The binder covers a patch of an archaeal JAB domain-containing protein made up of a strand with acidic and nonpolar side chains, nearby helices and largely nonpolar loops. All structures and effects on binding described here are computational predictions, not measurements.

Target sequence: MITAIDADLLEAINESSRSCFPDEFLCMLTATEGVIDEMLLLPGTVYGDSHSFLNEWMAPIGLNPIGTVHSHPGYSNEPSEADLQYFSNMGGVHIITCLPYDEGSWKAYDSAGRALRLEIRR

Starting nanobody: QLQLVESGGGLVQAGGSLRLSCTASGFPELMGWFRQGPGKEREFVASIVSDDGSTYYADSVKGRFTISRDNAKNTLYLQMNSLKSEDTAVYYCAALRRGRSRTRLREFYWGKGTRVTVSS

This is the structural model for those sequences.
């Protein structure tokens, strides 16, 4: 059960989002003991692509993606209809960050698009 | 920087064999192969864990394909035997870079791929 995000990871997400602006940043997420703590970067990441083969790839080392993060180039971290479809297809936990890309401008969602409350773990 | 260069693809008759090679820089945590056939999604083929040499295979290739690594040459191999038309695909060498605690980032890399065509 995912309950928290690592503070250093959240800052890394927001730094990446700022560097991609005005393009959207998109990355997969992994967790340890319910804390989201690493990004998984894929070459040529395309919004909506299937990455199911990664589960078989990473299982031997005890990792599997538990969700995704992407950035919005505006000031809203609410999911679009396309985002909701994507969350439903992928499953897991999803984070959206938006301008100004800081600790106050992100939200987490389940696969149904319902808001999740995640603590920032320092 | 991880750089992956595949070779060894080509045209082969059903029942035949090919060996794919991939040279990689560095010492990634996990290496292996995935493929994408015409009009199909990407599919896991085989992997090898760098630290202990453990190997893993998709059910569709077990017993026919063998993954191995020559650490002295930094080269990953995929020996493909008893090839079938269903094995026709672009084969990609892929690697997972070791994680670094400060960046909180694990990076997946794959090459440009090498095409394997199995004719009947």
């Amino acid at each position: 059960m995912i309950t928290a995000i690592d503070a250093d990871l959240l800052e890394a997400i927001n730094e990446s989002s700022r560097s991609c602006f005005p393009d959207e940043f998109l990355c997969m997420l992994t967790a340890t003991e319910g804390v989201i703590d690493e990004m998984l970067l894929l070459p040529g990441t395309v919004y909506g692509d299937s990455h199911s083969f990664l589960n078989e790839w990473m299982a031997p080392i005890g990792l599997n993606p538990i969700g995704t993060v992407h950035s919005h180039p505006g000031y809203s971290n609410e999911p679009s209809e396309a985002d909701l479809q994507y969350f439903s297809n992928m499953g897991g936990v999803h984070i959206i960050t938006c301008l100004p890309y800081d600790e106050g401008s992100w939200k987490a969602y389940d696969s149904a698009g319902r808001a999740l409350r995640l603590e920032i773990r320092r | 920087q991880l750089q992956l260069v595949e070779s060894g693809g080509g045209l082969v008759q059903a029942g035949g064999s090919l060996r794919l090679s991939c040279t990689a820089s560095g010492f990634p945590e996990l290496m292996g192969w995935f493929r994408q056939g015409p009009g199909k999604e990407r599919e896991f083929v085989a992997s090898i864990v760098s630290d202990d040499g453990s190997t893993y295979y998709a059910d569709s290739v077990k017993g026919r394909f063998t993954i191995s690594r020559d650490n002295a040459k930094n080269t990953l191999y995929l020996q493909m035997n008893s090839l079938k038309s269903e094995d026709t695909a672009v084969y990609y060498c892929a690697a997972l870079r070791r994680g670094r605690s400060r960046t909180r980032l694990r990076e997946f890399y794959w090459g440009k791929g090498t095409r394997v065509t199995v004719s009947s």

Numbering is sequential along each chain and follows no antibody scheme. At the start, binder residues 104, 106 and 108 form backbone hydrogen bonds with Met39 and Leu41 of the target strand. Every substitution is in the binder.

## Step 1: Positions 95 and 96

Changing alanine 95 to phenylalanine and leucine 96 to methionine gives a binder predicted to be neither stronger nor weaker than the start. Phe95, like alanine, only grazes target Trp57. Met96 settles against target Ile61 and Leu63 without evident benefit, and neither is kept.

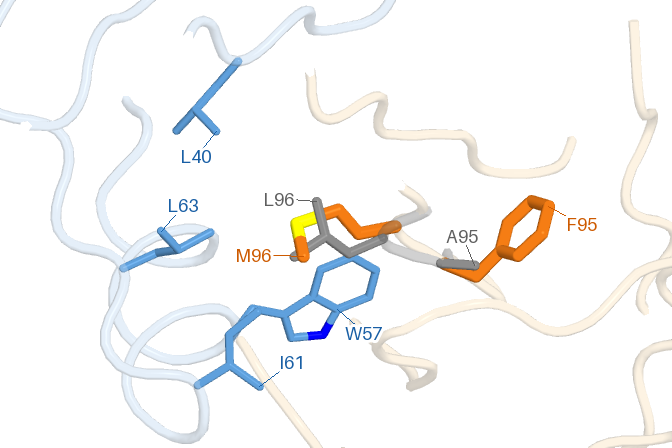
Alanine 95 to phenylalanine and leucine 96 to methionine, with old side chains gray, new ones orange, and target Leu40, Trp57, Ile61 and Leu63 blue. Here and below, any dashes link polar atoms that lie close in one sampled model; the text counts only contacts that most of the models share.

## Step 2: Position 29

With glutamate 29 to aspartate, the predicted interface is likely as good as before. The shorter side chain loses touch with target Ile61, suggesting that this contact matters little. Glu29 stays.

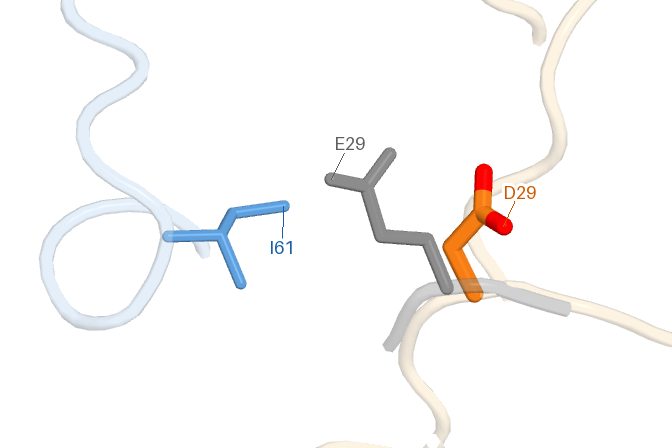
Glutamate 29 to aspartate, beside target Ile61.

## Step 3: Positions 32 and 106

With glycine 32 to histidine and arginine 106 to tyrosine, predicted binding weakens sharply. Tyr106 loses arginine's salt bridge to target Glu38 and its backbone bond to Met39. His32 hardly meets target Trp57, which loses contact with binder Leu30 and Ala94. Either substitution could be responsible, and both are dropped.

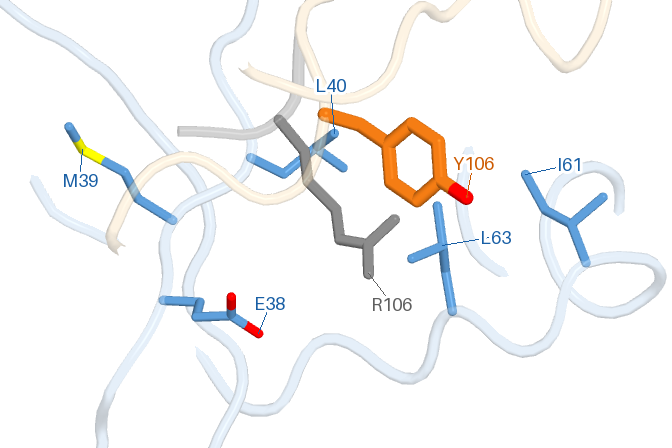
Arginine 106 to tyrosine, near target Glu38, Met39, Leu40 and Leu63.

## Step 4: Positions 103 and 105

Changing threonine 103 to valine and leucine 105 to isoleucine yields a stronger predicted binder. Where threonine only brushed the surface, Val103 rests on Asp8, Leu9 and Ala12 of a target helix. Ile105 keeps target Met39 and adds Leu41, while binder Arg102 gains a salt bridge to target Asp8. Closer nonpolar packing plausibly helps, and the pair is carried forward together.

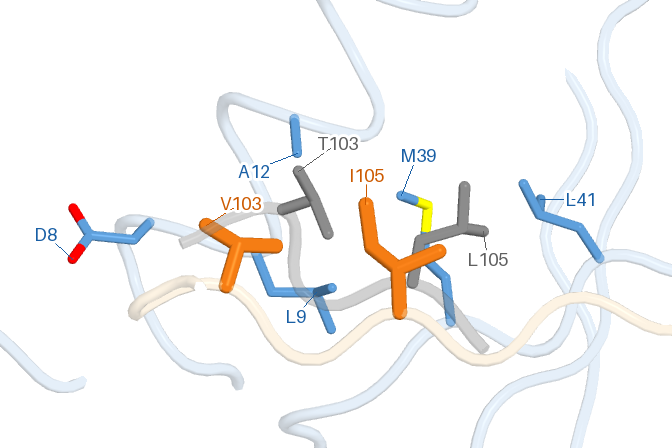
Threonine 103 to valine and leucine 105 to isoleucine, with target Asp8, Leu9, Ala12, Met39 and Leu41.

## Step 5: Positions 51 and 106

For aspartate 51 to serine with arginine 106 to tyrosine, the modelled interface is likely worse than that of the best design so far. Position 51 has no lasting contact either way. Tyr106 holds both backbone bonds this time but cannot form the salt bridge to target Glu38, which points to the lost charge.

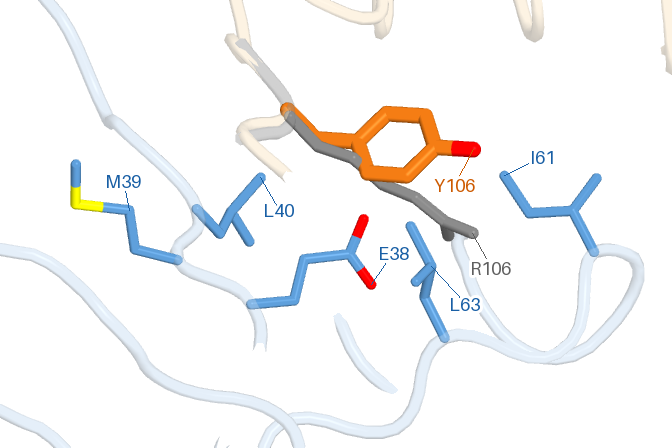
Arginine 106 to tyrosine, beside target Glu38, Met39 and Leu63.

## Step 6: Positions 103 and 104

With valine 103 to glycine and arginine 104 to methionine, predicted binding holds steady. Gly103 gives up the helix contacts, and Met104 trades a salt bridge with target Asp37 for packing against Asp8 and Leu9. That packing and a new bridge from binder Arg98 to target Glu38 may compensate. Neither substitution is kept.

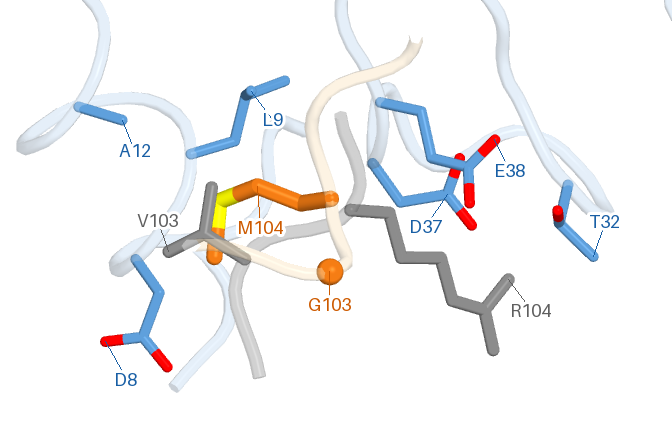
Valine 103 to glycine and arginine 104 to methionine, near target Asp8, Leu9, Asp37 and Glu38.

## Step 7: Position 32

The glycine 32 to isoleucine variant is predicted to bind about as well as the best design so far. Ile32 reaches target Trp57, which glycine scarcely met, but binder Val49, Phe108 and Trp110 lose contacts elsewhere, perhaps cancelling the gain. The variant is set aside.

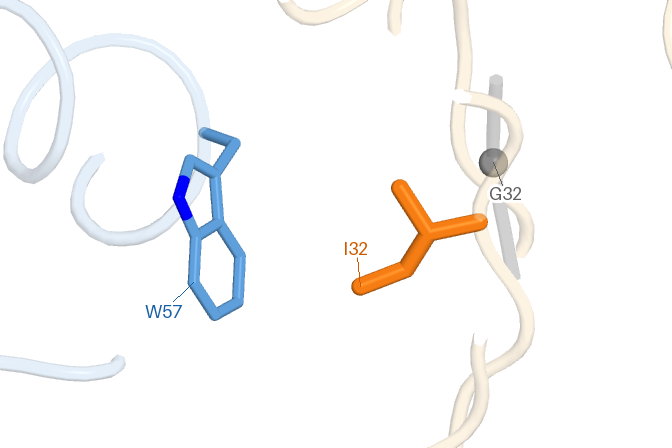
Glycine 32 to isoleucine, beside target Trp57.

## Step 8: Positions 32 and 108

For glycine 32 to isoleucine with phenylalanine 108 to leucine, the computed interface is likely better than that of the best design so far. Ile32 again meets target Trp57. Leu108 lets go of target Leu54 but keeps the backbone bond to Leu41 and the packing against Leu42, Pro43 and Trp57. Since Ile32 alone was neutral, leucine makes the difference here, perhaps because it fits more easily beside the target tryptophan. Both are carried forward.

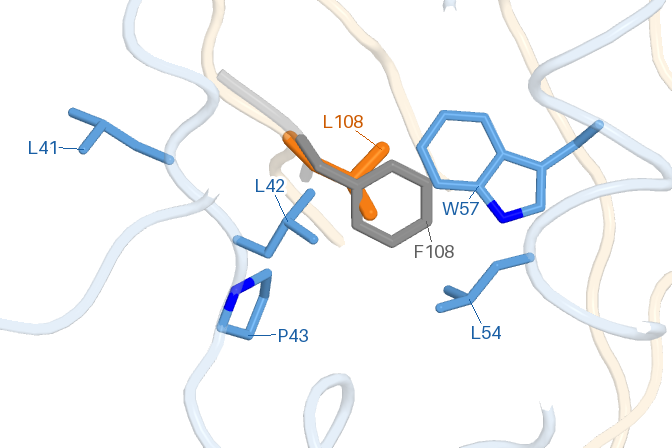
Phenylalanine 108 to leucine, among target Leu41, Leu42, Pro43, Leu54 and Trp57.

## Step 9: Position 96

With leucine 96 to tyrosine, predicted binding falls steeply. Tyr96 keeps target Trp57, adds Leu40 and Leu63, and hydrogen bonds to the Leu41 backbone. However, the binder shifts, and its Ile32 and Phe34 leave target Trp57 and Phe53, respectively. The ring may be too bulky for the original pose.

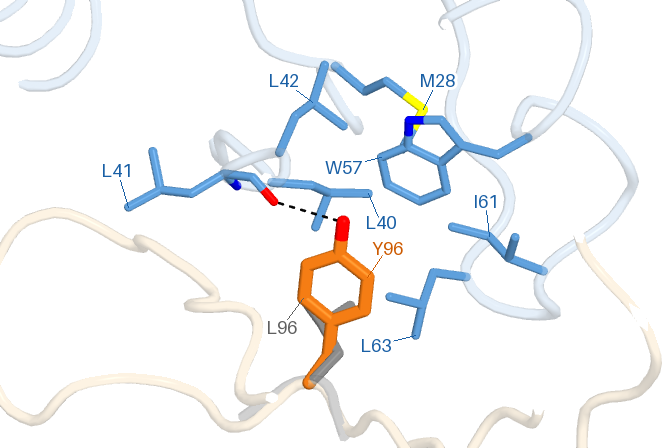
Leucine 96 to tyrosine near target Leu40, Leu41, Trp57 and Leu63, with the old binder laid onto the new pose.

## Step 10: Position 106

Changing arginine 106 to tyrosine alone gives a far weaker predicted binder. The variant cannot be placed reliably on the target, so its contacts are unknown. Arginine's salt bridge to target Glu38 is again the likely loss.

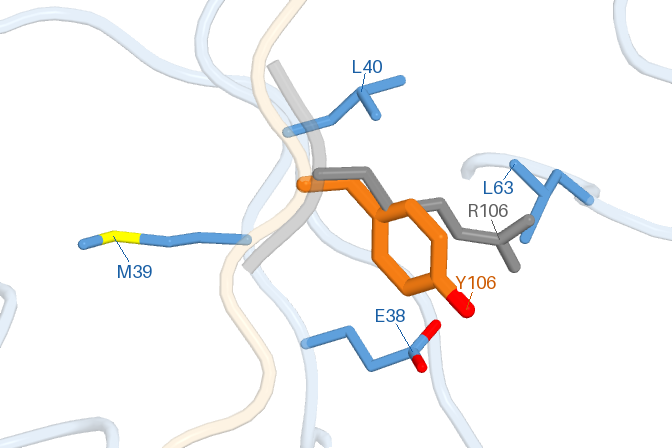
Arginine 106 to tyrosine, with target Glu38, Met39, Leu40 and Leu63.

## Step 11: Positions 104 and 105

For arginine 104 to methionine with isoleucine 105 to leucine, the predicted interface is likely worse. In the best design so far, Arg104 hydrogen bonds to target Thr32 and forms salt bridges with Asp37 and Glu38. Met104 exchanges these for packing against target Asp6, Asp8 and Leu9, while Leu105 loses target Leu41. Methionine was tolerated in step 6, so it may not be the sole cause.

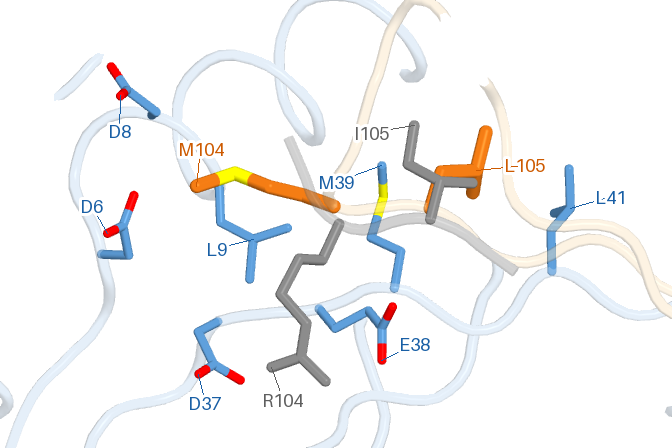
Arginine 104 to methionine and isoleucine 105 to leucine, near target Asp8, Asp37, Glu38, Met39 and Leu41.

## Step 12: Positions 98 and 103

With arginine 98 to tyrosine and valine 103 to arginine, predicted binding weakens greatly. Tyr98 loses the salt bridge to target Glu38, and Arg103 leaves the helix. Binder Arg104 also abandons target Thr32, Asp37 and Glu38 for Asp6. Losing valine was tolerated in step 6, so the disrupted charge pairing may matter more.

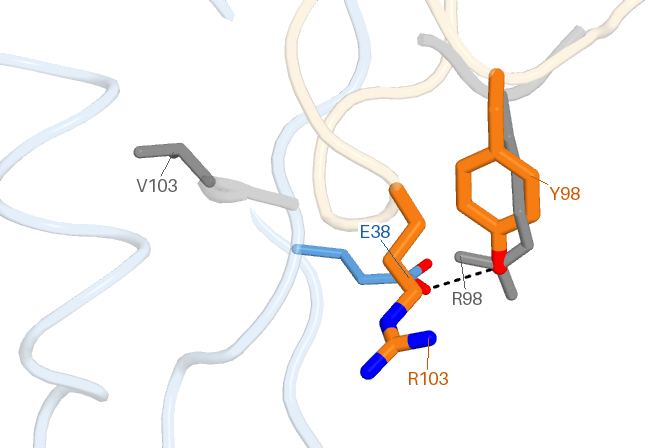
Arginine 98 to tyrosine and valine 103 to arginine near target Glu38, with the old binder laid onto the new pose.

## Step 13: Positions 104 and 108

Changing arginine 104 to histidine and leucine 108 to methionine gives a weaker predicted binder. Met108 reproduces leucine's contacts. The shorter, mostly neutral His104 bonds to the backbone of target Asp37 but forfeits the salt bridges, making it the likelier cause.

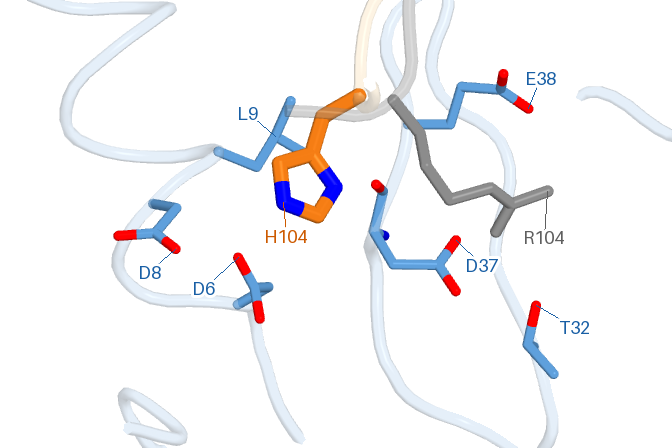
Arginine 104 to histidine, near target Thr32, Asp37 and Glu38.

## Step 14: Positions 30 and 56

For leucine 30 to asparagine with tyrosine 56 to tryptophan, the modelled interface is likely worse than that of the best design so far. Trp56 lies against target Pro60 as tyrosine did. Asn30 stays on target Ile61 and bonds to its backbone but loses Trp57, so a polar group may suit this greasy spot poorly.

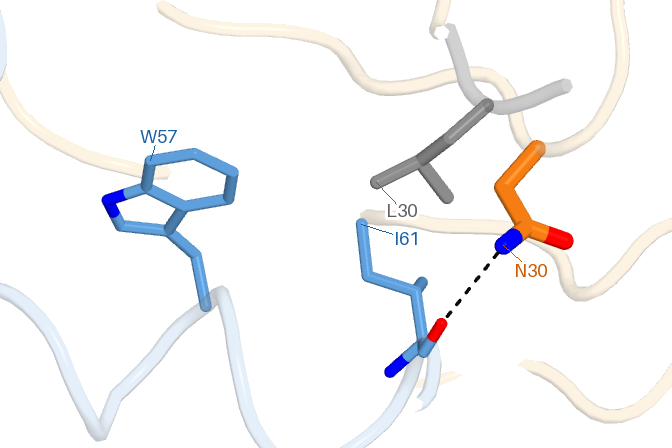
Leucine 30 to asparagine, beside target Trp57 and Ile61.

## Step 15: Position 56

With tyrosine 56 to aspartate, predicted binding improves. Asp56 largely releases target Pro60, while binder Phe44 gains target Pro60 and Ile61, and binder Ile32 moves from target Trp57 to Ile61. Contacts with target Phe53 and Asp49 are lost. Removing the ring may let this loop settle against the binder, though the contacts show no role for the new charge. Asp56 is carried forward.

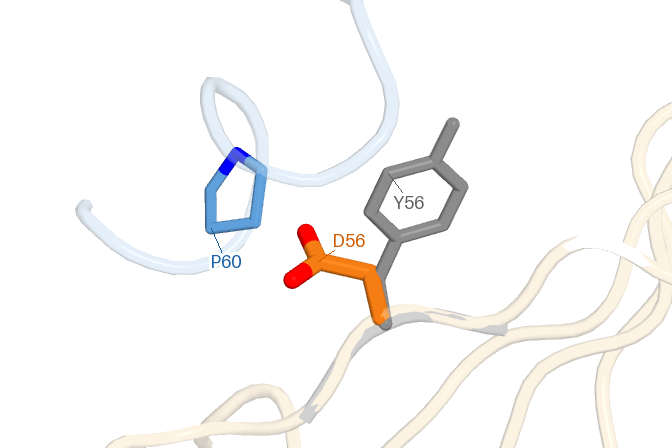
Tyrosine 56 to aspartate beside target Pro60, with the old binder laid onto the new pose.

## Step 16: Positions 96 and 106

Changing leucine 96 to aspartate and arginine 106 to lysine produces a much weaker predicted binder. Asp96 loses leucine's contact with target Leu63, and the pose shifts. Lys106 keeps its charge and the backbone pairing, yet loses the salt bridge to target Glu38 and a hydrogen bond to the Gly62 backbone. The two effects cannot be separated.

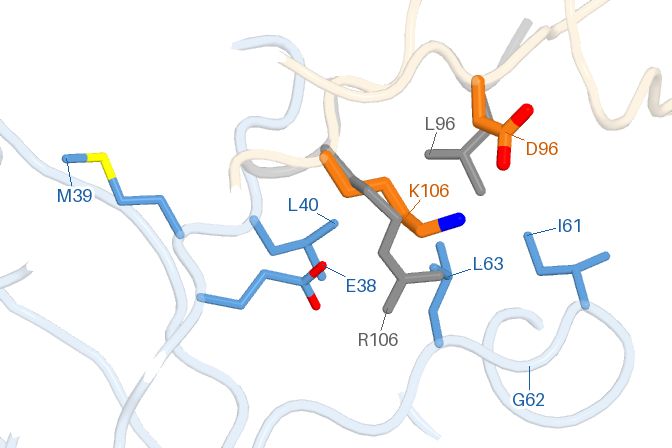
Leucine 96 to aspartate and arginine 106 to lysine, near target Glu38, Leu40, Gly62 and Leu63.

## Step 17: Position 104

With arginine 104 to lysine, the predicted interface likely equals that of the best design so far. Lys104 loses the hydrogen bond to target Thr32 and the salt bridge to Glu38 but keeps the bridge to Asp37, which appears sufficient. Arg104 stays.

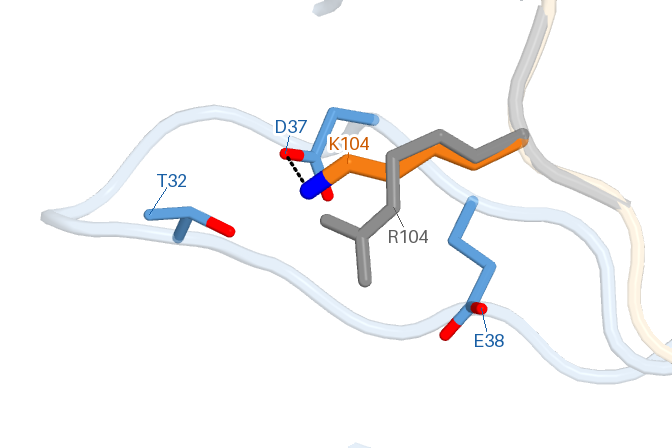
Arginine 104 to lysine, beside target Thr32, Asp37 and Glu38.

## The resulting design

The best design overall is predicted to bind far better than the start, with a confidently modelled interface. It carries glycine 32 to isoleucine, tyrosine 56 to aspartate, threonine 103 to valine, leucine 105 to isoleucine and phenylalanine 108 to leucine.

Final sequence: QLQLVESGGGLVQAGGSLRLSCTASGFPELMIWFRQGPGKEREFVASIVSDDGSTDYADSVKGRFTISRDNAKNTLYLQMNSLKSEDTAVYYCAALRRGRSRVRIRELYWGKGTRVTVSS

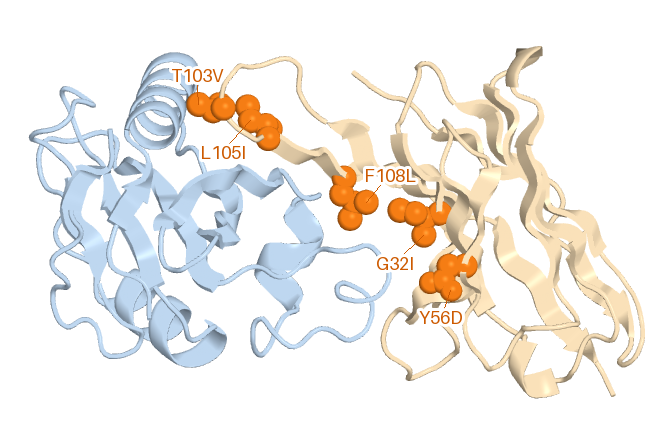
The final complex, with the target pale blue, the binder pale orange and the substituted side chains as orange spheres.

The predictions favor a binder whose residues 104 to 108 pair with the target backbone at Met39 and Leu41, with positive side chains facing target Asp37 and Glu38. Arginine is preferred at binder position 106, while 104 accepts arginine or lysine.

Around this core, they favor medium-sized aliphatic side chains: Val103 on the target helix, Ile105 on the strand, Leu108 against target Leu42, Pro43 and Trp57, and Leu30, Ile32 and Leu96 by target Ile61 and Leu63. Binder Phe34, Phe44 and Trp110 complete the nonpolar face, and aspartate is preferred to tyrosine at 56.

The clearest things to avoid are tyrosine at binder positions 96 and 106. Polar residues at 30 or 96, histidine at 104, and tyrosine at 98 with arginine at 103 are also disfavored, though each was tested only in a pair. Extra contacts are no gain in themselves if they come at the cost of the pose or its charge pairing with the strand.